User: My target is a winged helix-turn-helix domain-containing protein from Alicyclobacillus tolerans: MIESYTLSLGDDCILDVVGETLIKDGISIRLSRIQCRILHYMAEHLGQPVTNEELMQYVWGNESTVTKRELYVYINRIRKRLEQDYRHPQYLFSLRGLGYVLYPRAIKEAH

The starting nanobody, numbered sequentially along its chain, is: QVQLVESGGGLVQAGGSLRLSCAASGALSRFKQMTWFRQAPGKEREFVAAVTVSTGSTTYLPSVKGRFTISRDNAKNTVYLQMSSLKPEDTAVYYCGGLFKRDYGDSPYGVYWGQGTQVTVSS

Co-folded model of the target and the binder:
């Protein structure tokens, strides 16, 4: 028996945590386990900054040798799936020296 | 629909101060969080400061902590960014953003962005 656990990431964008899948514009995009764990934590803190330390501890634990540089590589891989242009992010933003923040996808903007 | 309109930008000397305003077209209590971002030419947009509307809790970019203060005036439906001890590296277009709870759509939250206000800090 498989339970479904989904979190909305904004307009037409859903994270299927159990399935490790991003459903964007009706299209299923597979995520690595690490990418899914990162998105999961950020989705539970949508709109709230999360520190590098919090995120790294959640994803890899205290005994990991993963660096902030390696975290940045994963963030860019997530941006490539989530953003229209990963080089000009509109939802997953950096807070230099602190961490990241994920905003909900909004493809219908107010005039 | 919600509109956010920034104002208060301008040219200021290094070490100076400015107060940015973000006027919302509706009550601030409809937002979960209000945020300031900035973007300099050729750089990605970066988070500057946020306030959680219900608690008043704030978060700041480390390079501005102690120099910038985010605040709000619920009666005027306005969020402020008081900037002091300004440096040339603070030069950017500053954008106000608001995370609000939706009554419709796939997401329980939506986000609105203002058009930005230019801040230029001369040495």
């Amino acid at each position: 028996m498989i339970e479904s656990y989904t979190l909305s990431l904004g307009d037409d964008c859903i994270l299927d945590v159990v399935g490790e899948t991003l459903i964007k514009d009706g299209i299923s995009i597979r995520l690595s386990r690490i990418q899914c764990r990162i998105l999961h934590y950020m989705a539970e803190h949508l709109g709230q900054p999360v520190t590098n330390e919090e995120l790294m501890q959640y994803v890899w634990g205290n005994e990991s040798t993963v660096t902030k540089r390696e975290l940045y590589v994963y963030i860019n891989r997530i941006r490539k799936r989530l953003e229209q242009d990963y080089r000009h992010p509109q939802y997953l933003f950096s807070l230099r020296g602190l961490g990241y923040v994920l905003y909900p996808r909004a493809i219908k903007e107010a005039h | 629909q919600v509109q956010l309109v920034e104002s208060g930008g301008g040219l200021v000397q290094a070490g100076g101060s400015l107060r940015l305003s973000c006027a919302a077209s509706g009550a601030l209590s409809r937002f979960k969080q209000m945020t300031w971002f900035r973007q300099a030419p050729g750089k990605e947009r970066e988070f500057v400061a946020a306030v959680t509307v219900s608690t008043g809790s704030t978060t700041y970019l480390p390079s501005v902590k102690g120099r910038f203060t985010i605040s709000r005036d619920n009666a005027k439906n306005t969020v402020y960014l008081q900037m002091s001890s300004l440096k040339p590296e603070d030069t950017a277009v500053y954008y106000c953003g608001g995370l609000f709870k939706r009554d419709y759509g796939d997401s329980p939250y939506g986000v609105y962005w203002g058009q930005g206000t230019q801040v230029t800090v001369s040495s």

How does it sit?

Expert: All structures and binding outcomes here are computed, not measured. I label target residues as such; the rest are the binder's.

The framework supplies much of the interface. Phe37, Phe47, Leu61, Pro62 and Trp113 cover a patch that includes target Pro49, Phe93, Leu95, Leu98 and Tyr103. In CDR1, Gln33 and Thr35 hydrogen-bond to target Tyr103, while CDR3 reaches target Ser8, Asp11 and Pro104. Each design is made from, and compared with, the best so far, called the reference.

User: Would glycine 110 to arginine help or hurt the interaction?

Expert: It is predicted to help, and this becomes the reference. Gly110 in CDR3 only grazes target Pro104. Arginine reaches further across the target, forming a salt bridge with its Asp11, hydrogen-bonding to its Lys108 backbone and touching its Ala110. These gains apparently outweigh losses elsewhere, including a Gln33 hydrogen bond.

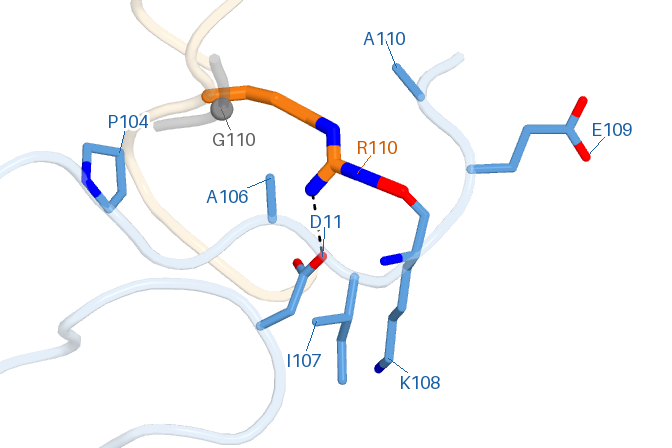
Glycine 110 to arginine near target Asp11 and Lys108, with the old residue gray, the new orange and the target blue. These views use one predicted model apiece and draw its polar contacts as dashes; the description keeps to bonds found in a majority of the models.

User: What's the verdict on phenylalanine 100 to proline with proline 108 to arginine?

Expert: Unfavorable: much weaker predicted binding. Phe100 has no stable target contact and Pro108 only brushes target Ser8, so their contacts don't explain it. This design cannot be placed reliably on the target.

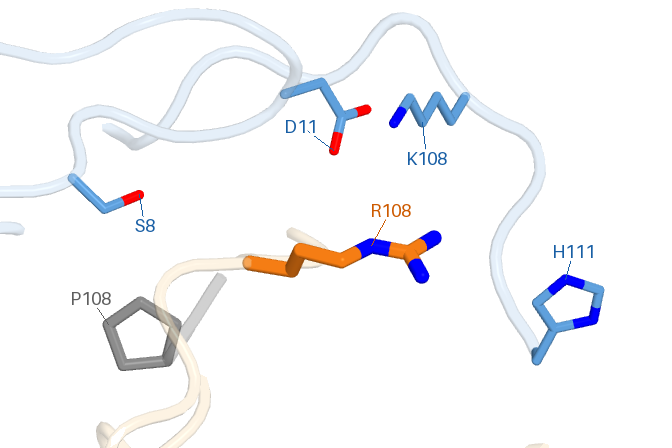
Proline 108 to arginine, overlaid on the earlier pose, near target Ser8 and Asp11.

User: Would lysine 32 to phenylalanine, threonine 59 to phenylalanine, proline 108 to threonine and tyrosine 112 to methionine be a step backward?

Expert: Yes, predicted binding worsens sharply. Lys32, Thr59 and Tyr112, spread across the three CDRs, rest against target Gln48, Pro49 and Ala110 respectively. The new pose is uncertain, and no single substitution can be blamed.

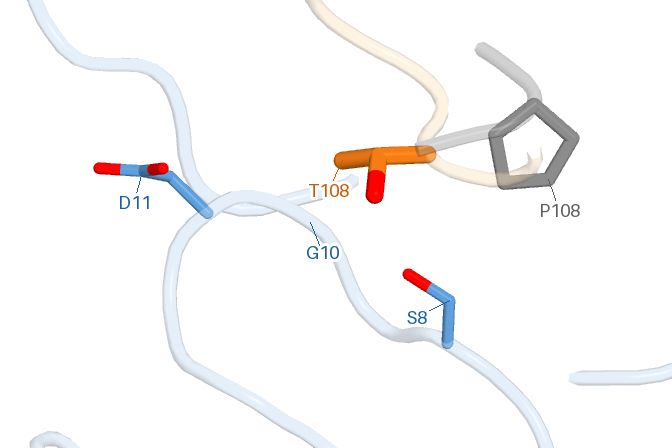
Proline 108 to threonine near target Ser8, Gly10 and Asp11.

User: Could threonine 59 to valine, proline 108 to threonine, tyrosine 109 to glutamate and tyrosine 112 to arginine weaken the interaction?

Expert: Yes, greatly, in the prediction. Charges replace aromatic rings that lie against target Ala110 or skim target Leu46 and Pro104. That may cost nonpolar contact, but no dependable pose emerges.

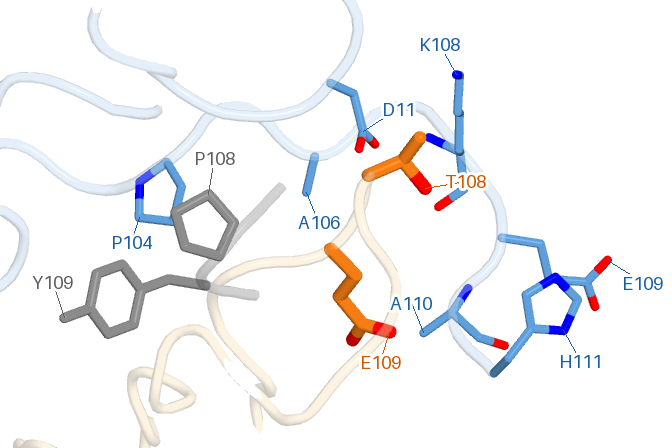
Proline 108 to threonine and tyrosine 109 to glutamate, overlaid on the earlier pose, near target Asp11 and Pro104.

User: What do glutamine 33 to glycine, tyrosine 104 to proline, aspartate 106 to serine and arginine 110 to glycine do to the strength of the complex?

Expert: They are predicted to weaken it. Gln33's contact with target Gln48 disappears, as do the salt bridges from Asp106 to target Lys108 and from Arg110 to target Asp11. None of the replacements engages the target steadily.

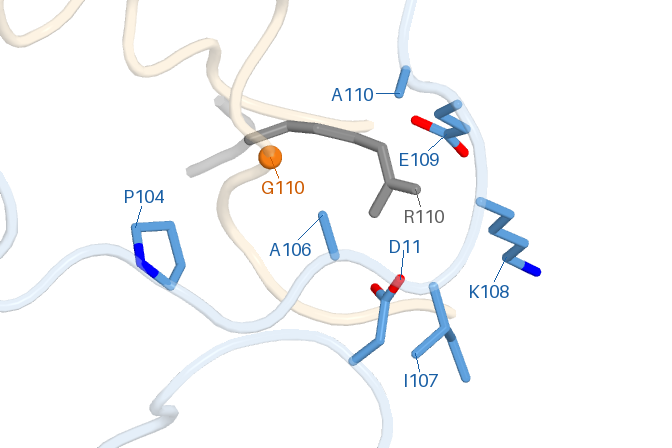
Arginine 110 to glycine near target Asp11 and Lys108.

User: Would glutamine 33 to asparagine, phenylalanine 100 to proline, aspartate 106 to serine and arginine 110 to glycine help or hurt?

Expert: Help, by prediction, and all four carry forward. The same salt bridges go, but the binder shifts. Asn33 trades contact with target Gln48 for a hydrogen bond to the target's Gly47 backbone, while Lys32 and Tyr109 bond to the backbones of target Leu46 and Asp11. Pro100 makes no lasting contact, though it may stiffen CDR3.

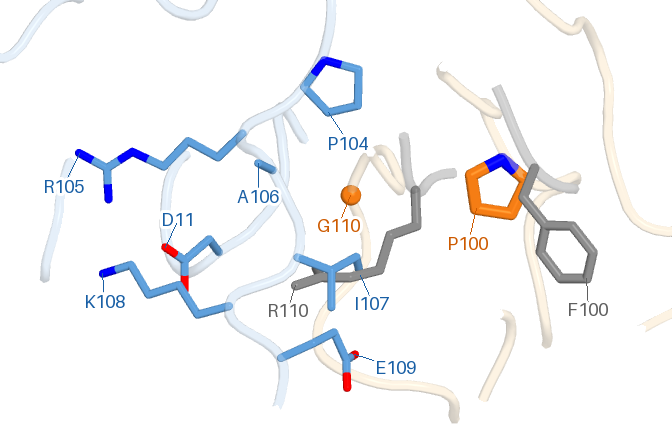
Arginine 110 to glycine and phenylalanine 100 to proline, with target Pro104 and Ile107.

User: What's the verdict on asparagine 33 to arginine with tyrosine 109 to isoleucine?

Expert: Unfavorable: far weaker modelled binding. Arg33 keeps the bond to target Gly47, but Ile109 leans on target Leu46, giving up the tyrosine's contacts with target Asp11 and Pro104. Lys32 also loses its hydrogen bond, so both loops may be less well anchored.

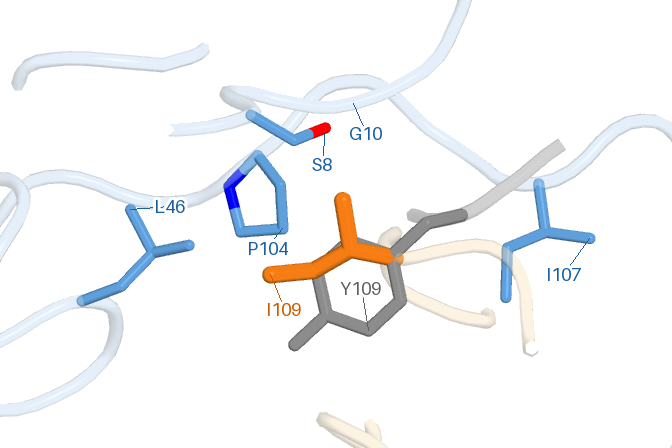
Tyrosine 109 to isoleucine near target Leu46 and Pro104.

User: Would glycine 110 to valine be a step backward?

Expert: Yes, a large one in predicted binding, with no trustworthy pose. Gly110 now skims target Pro104, Arg105 and Ile107. Since arginine fits the starting design here, the trouble may be valine's branching next to the backbone, rather than size alone.

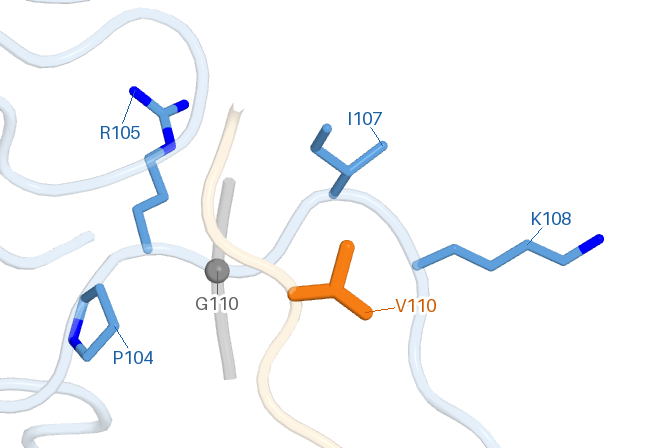
Glycine 110 to valine near target Pro104, Arg105 and Ile107.

User: Could glycine 110 to proline with tyrosine 112 to tryptophan weaken the interaction?

Expert: Yes, severe weakening is expected, and the placement is unresolved. Proline may restrict a bend that glycine allows, or tryptophan may crowd the spot where Tyr112 meets target Ile107.

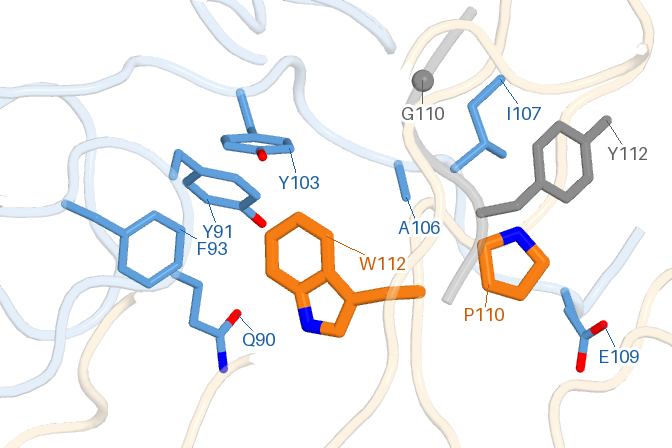
Tyrosine 112 to tryptophan and glycine 110 to proline, with target Tyr103 and Ile107.

User: What do asparagine 33 to valine, tyrosine 109 to histidine, glycine 110 to threonine and tyrosine 112 to glutamate do to the complex?

Expert: They weaken it greatly in the prediction, leaving its geometry unclear. Residues touching target Gly47, Asp11, Pro104 and Ile107 change together. Thr110 branches like valine, but its effect isn't isolated.

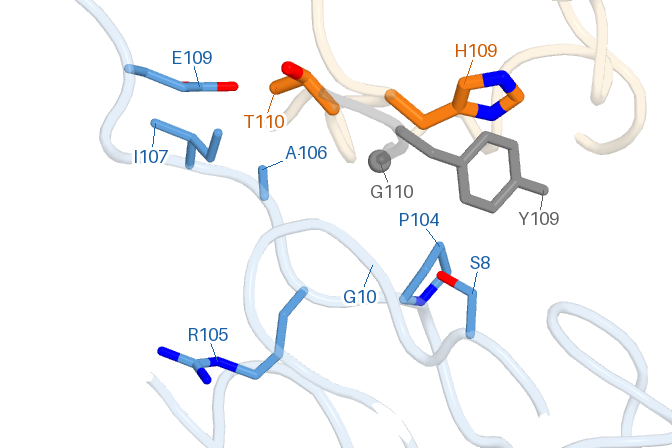
Tyrosine 109 to histidine and glycine 110 to threonine near target Pro104 and Ile107.

User: Would lysine 32 to tyrosine with asparagine 33 to glutamate help or hurt?

Expert: They are predicted to hurt badly, with no reliable pose. Lys32 and Asn33 hydrogen-bond to the target backbone at Leu46 and Gly47. Glutamate cannot donate such a bond, and tyrosine may be too bulky.

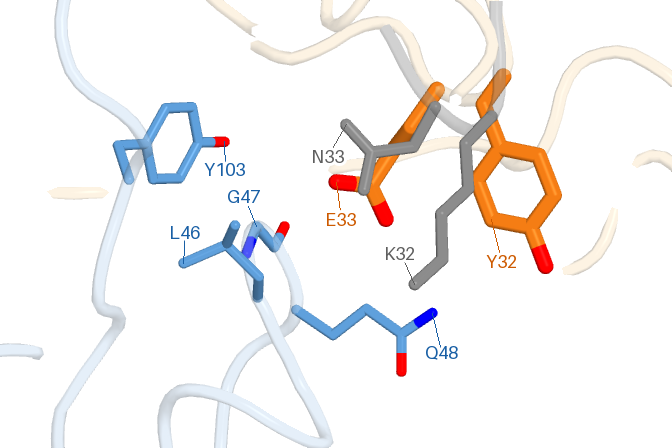
Asparagine 33 to glutamate and lysine 32 to tyrosine near target Leu46 and Gly47.

User: What's the verdict on arginine 30 to serine, threonine 52 to isoleucine, threonine 55 to aspartate and proline 108 to threonine?

Expert: Indifferent: no real predicted change, so the reference stays. Positions 30 and 55 have no steady target contact either way. Ile52 in CDR2 picks up target Gln48, and position 108 swaps contact with target Ile107 for target Asp11.

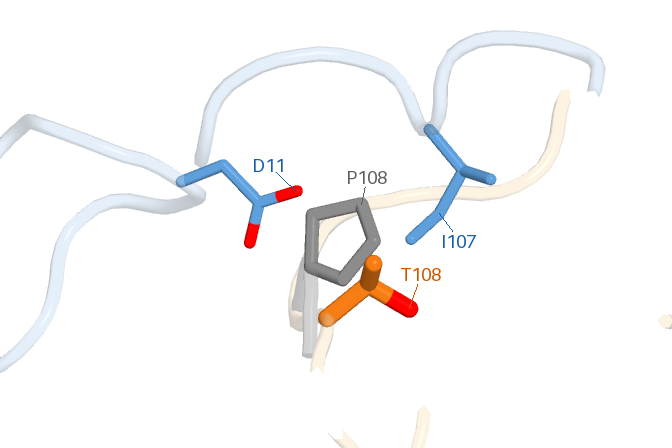
Proline 108 to threonine near target Asp11 and Ile107.

User: Would lysine 32 to glutamine with tyrosine 112 to arginine be a step backward?

Expert: No, a predicted step forward, and the new reference. Gln32 keeps the bond to target Leu46 without needing a charge, while Arg112 lets go of target Ile107. Ser107 and Pro108 engage target Ser8, but Thr35 and Tyr109 lose hydrogen bonds, so the contacts don't clearly explain the gain.

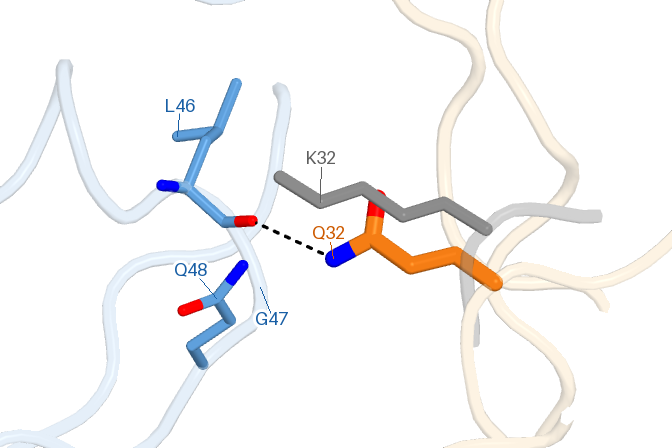
Lysine 32 to glutamine near target Leu46, Gly47 and Gln48.

User: Could serine 107 to arginine with proline 108 to arginine weaken the interaction?

Expert: Yes, it is expected to weaken greatly. Ser107's hydrogen bond to target Ser8 goes, along with Pro108's seat among target Ser8, Gly10, Leu46 and Pro104. The binder shifts, and the adjacent arginines, perhaps repelling each other, merely graze target Asp12 and Ile107.

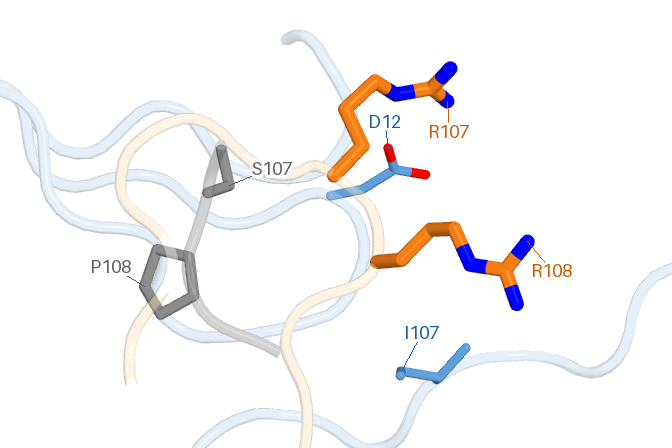
Proline 108 and serine 107 to arginine near target Asp12 and Ile107, with the old binder overlaid on the new pose.

User: What do arginine 102 to glutamine and proline 108 to lysine do to the strength of the complex?

Expert: Computed binding falls steeply. Position 102 loses a faint contact with target Ser8. Lys108 lies against target Ile107 and bonds to it through the backbone, apparently a poor trade for proline's packing and Ser107's hydrogen bond.

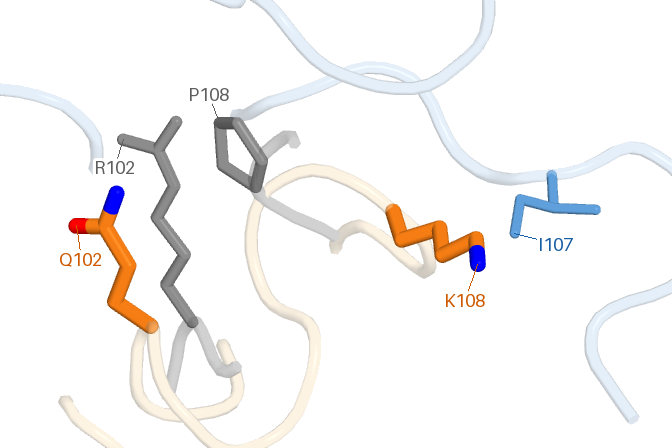
Proline 108 to lysine and arginine 102 to glutamine, with target Ile107 and the old binder overlaid on the new pose.

User: Would proline 108 to arginine with arginine 112 to tyrosine help or hurt?

Expert: Help, as modelled, and both enter the reference. The pose shifts, and Arg108 replaces proline's packing with a salt bridge to target Asp11 and a hydrogen bond to the target's Lys108 backbone. Tyr112 regains target Ile107, and Thr35 bonds to target Tyr103 again. The earlier Arg108 designs have another arginine at 107 or 110, so nearby charge may decide whether it suits.

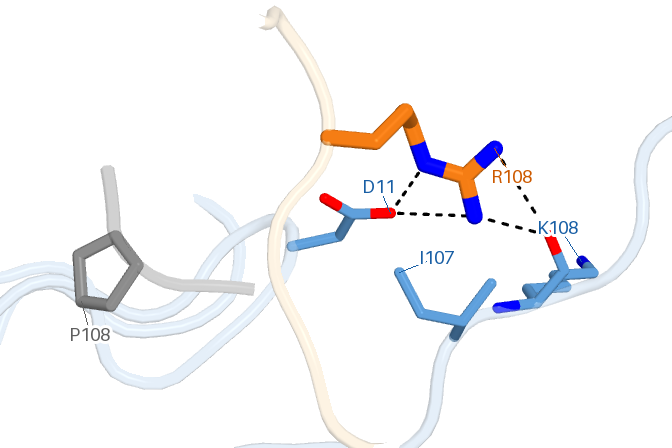
Proline 108 to arginine near target Asp11 and Lys108, with the old binder overlaid on the new pose.

User: What's the verdict on tyrosine 109 to lysine with tyrosine 112 to aspartate?

Expert: Unfavorable: far weaker predicted binding and no settled pose. Tyr109 nestles against target Ser8, Leu46 and Pro104, and Tyr112 against target Ile107. Charges probably suit these largely nonpolar surfaces less well.

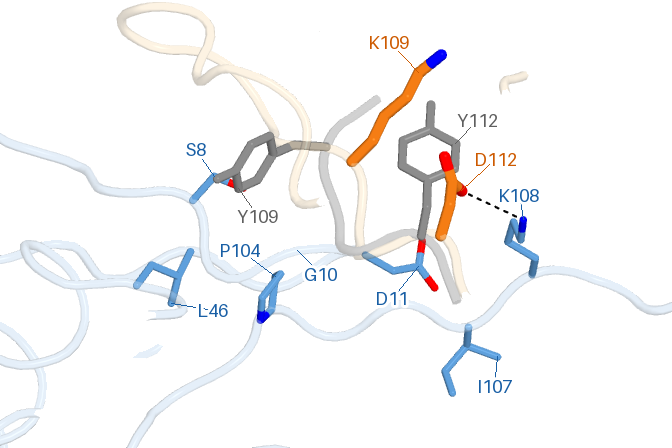
Tyrosine 109 to lysine and tyrosine 112 to aspartate near target Leu46, Pro104 and Ile107.

User: Would asparagine 33 to serine be a step backward?

Expert: No, the prediction is more like standing still, and the reference stays. The shorter serine loses asparagine's contacts with target Leu46 and Gly47, suggesting they are dispensable here or offset by small packing changes elsewhere.

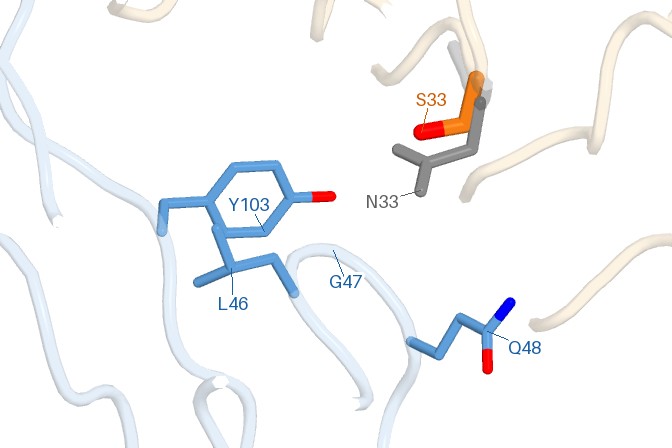
Asparagine 33 to serine near target Leu46 and Gly47.

User: Could asparagine 33 to isoleucine with arginine 102 to valine weaken the interaction?

Expert: Yes, weaker binding is expected. Ile33 touches target Gln48 instead of bonding to target Leu46. Val102 loses arginine's contact with target Leu7 and its bonds to the backbones of target Ser8 and Ala43. With serine tolerated at 33, position 102 seems the likelier cause, though neither substitution is isolated.

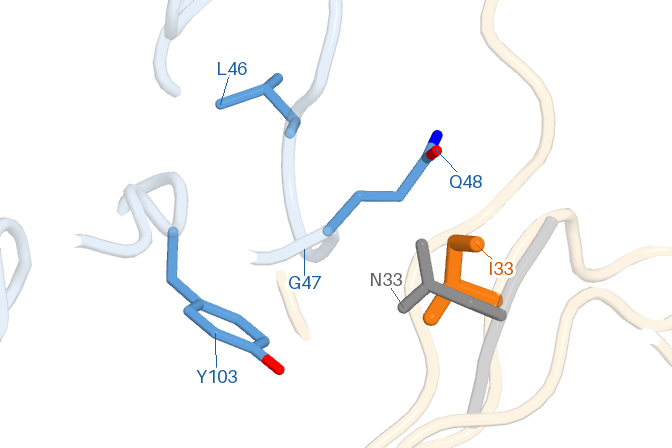
Asparagine 33 to isoleucine near target Leu46 and Gln48.

User: Which design is best overall?

Expert: The one combining lysine 32 to glutamine, glutamine 33 to asparagine, phenylalanine 100 to proline, aspartate 106 to serine and proline 108 to arginine. It has a confidently modelled interface and is predicted to bind far better than the start.

Its sequence is: QVQLVESGGGLVQAGGSLRLSCAASGALSRFQNMTWFRQAPGKEREFVAAVTVSTGSTTYLPSVKGRFTISRDNAKNTVYLQMSSLKPEDTAVYYCGGLPKRDYGSSRYGVYWGQGTQVTVSS

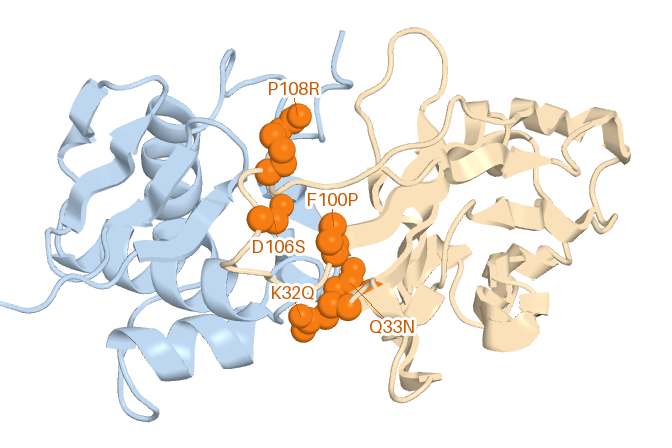
The final complex, with the target pale blue, the binder pale orange and side chains that differ from the start as orange spheres.

User: What does this target want from a binder?

Expert: The predictions favor nonpolar packing bordered by hydrogen bonds to the target's backbone. Framework Phe37, Phe47, Leu61 and Pro62, never varied here, cover the patch around target Phe93, Leu95 and Tyr103. In CDR1, neutral polar residues suit the loop at target Leu46 and Gly47: glutamine at 32, and asparagine or serine at 33.

In CDR3, they favor a long hydrogen-bond donor at 102, arginine at 108 facing target Asp11, and tyrosine at 109 against target Leu46 and Pro104. In the final pose, Gly110 may help Val111 pair with the target backbone, while Tyr112 covers target Ile107.

The predictions argue against valine at 110 and, less certainly because the substitutions come in groups, against replacing Tyr109, putting aromatics at 32 or crowding arginines around 108. Context matters, since the same substitution can appear in both a much worse design and a better one.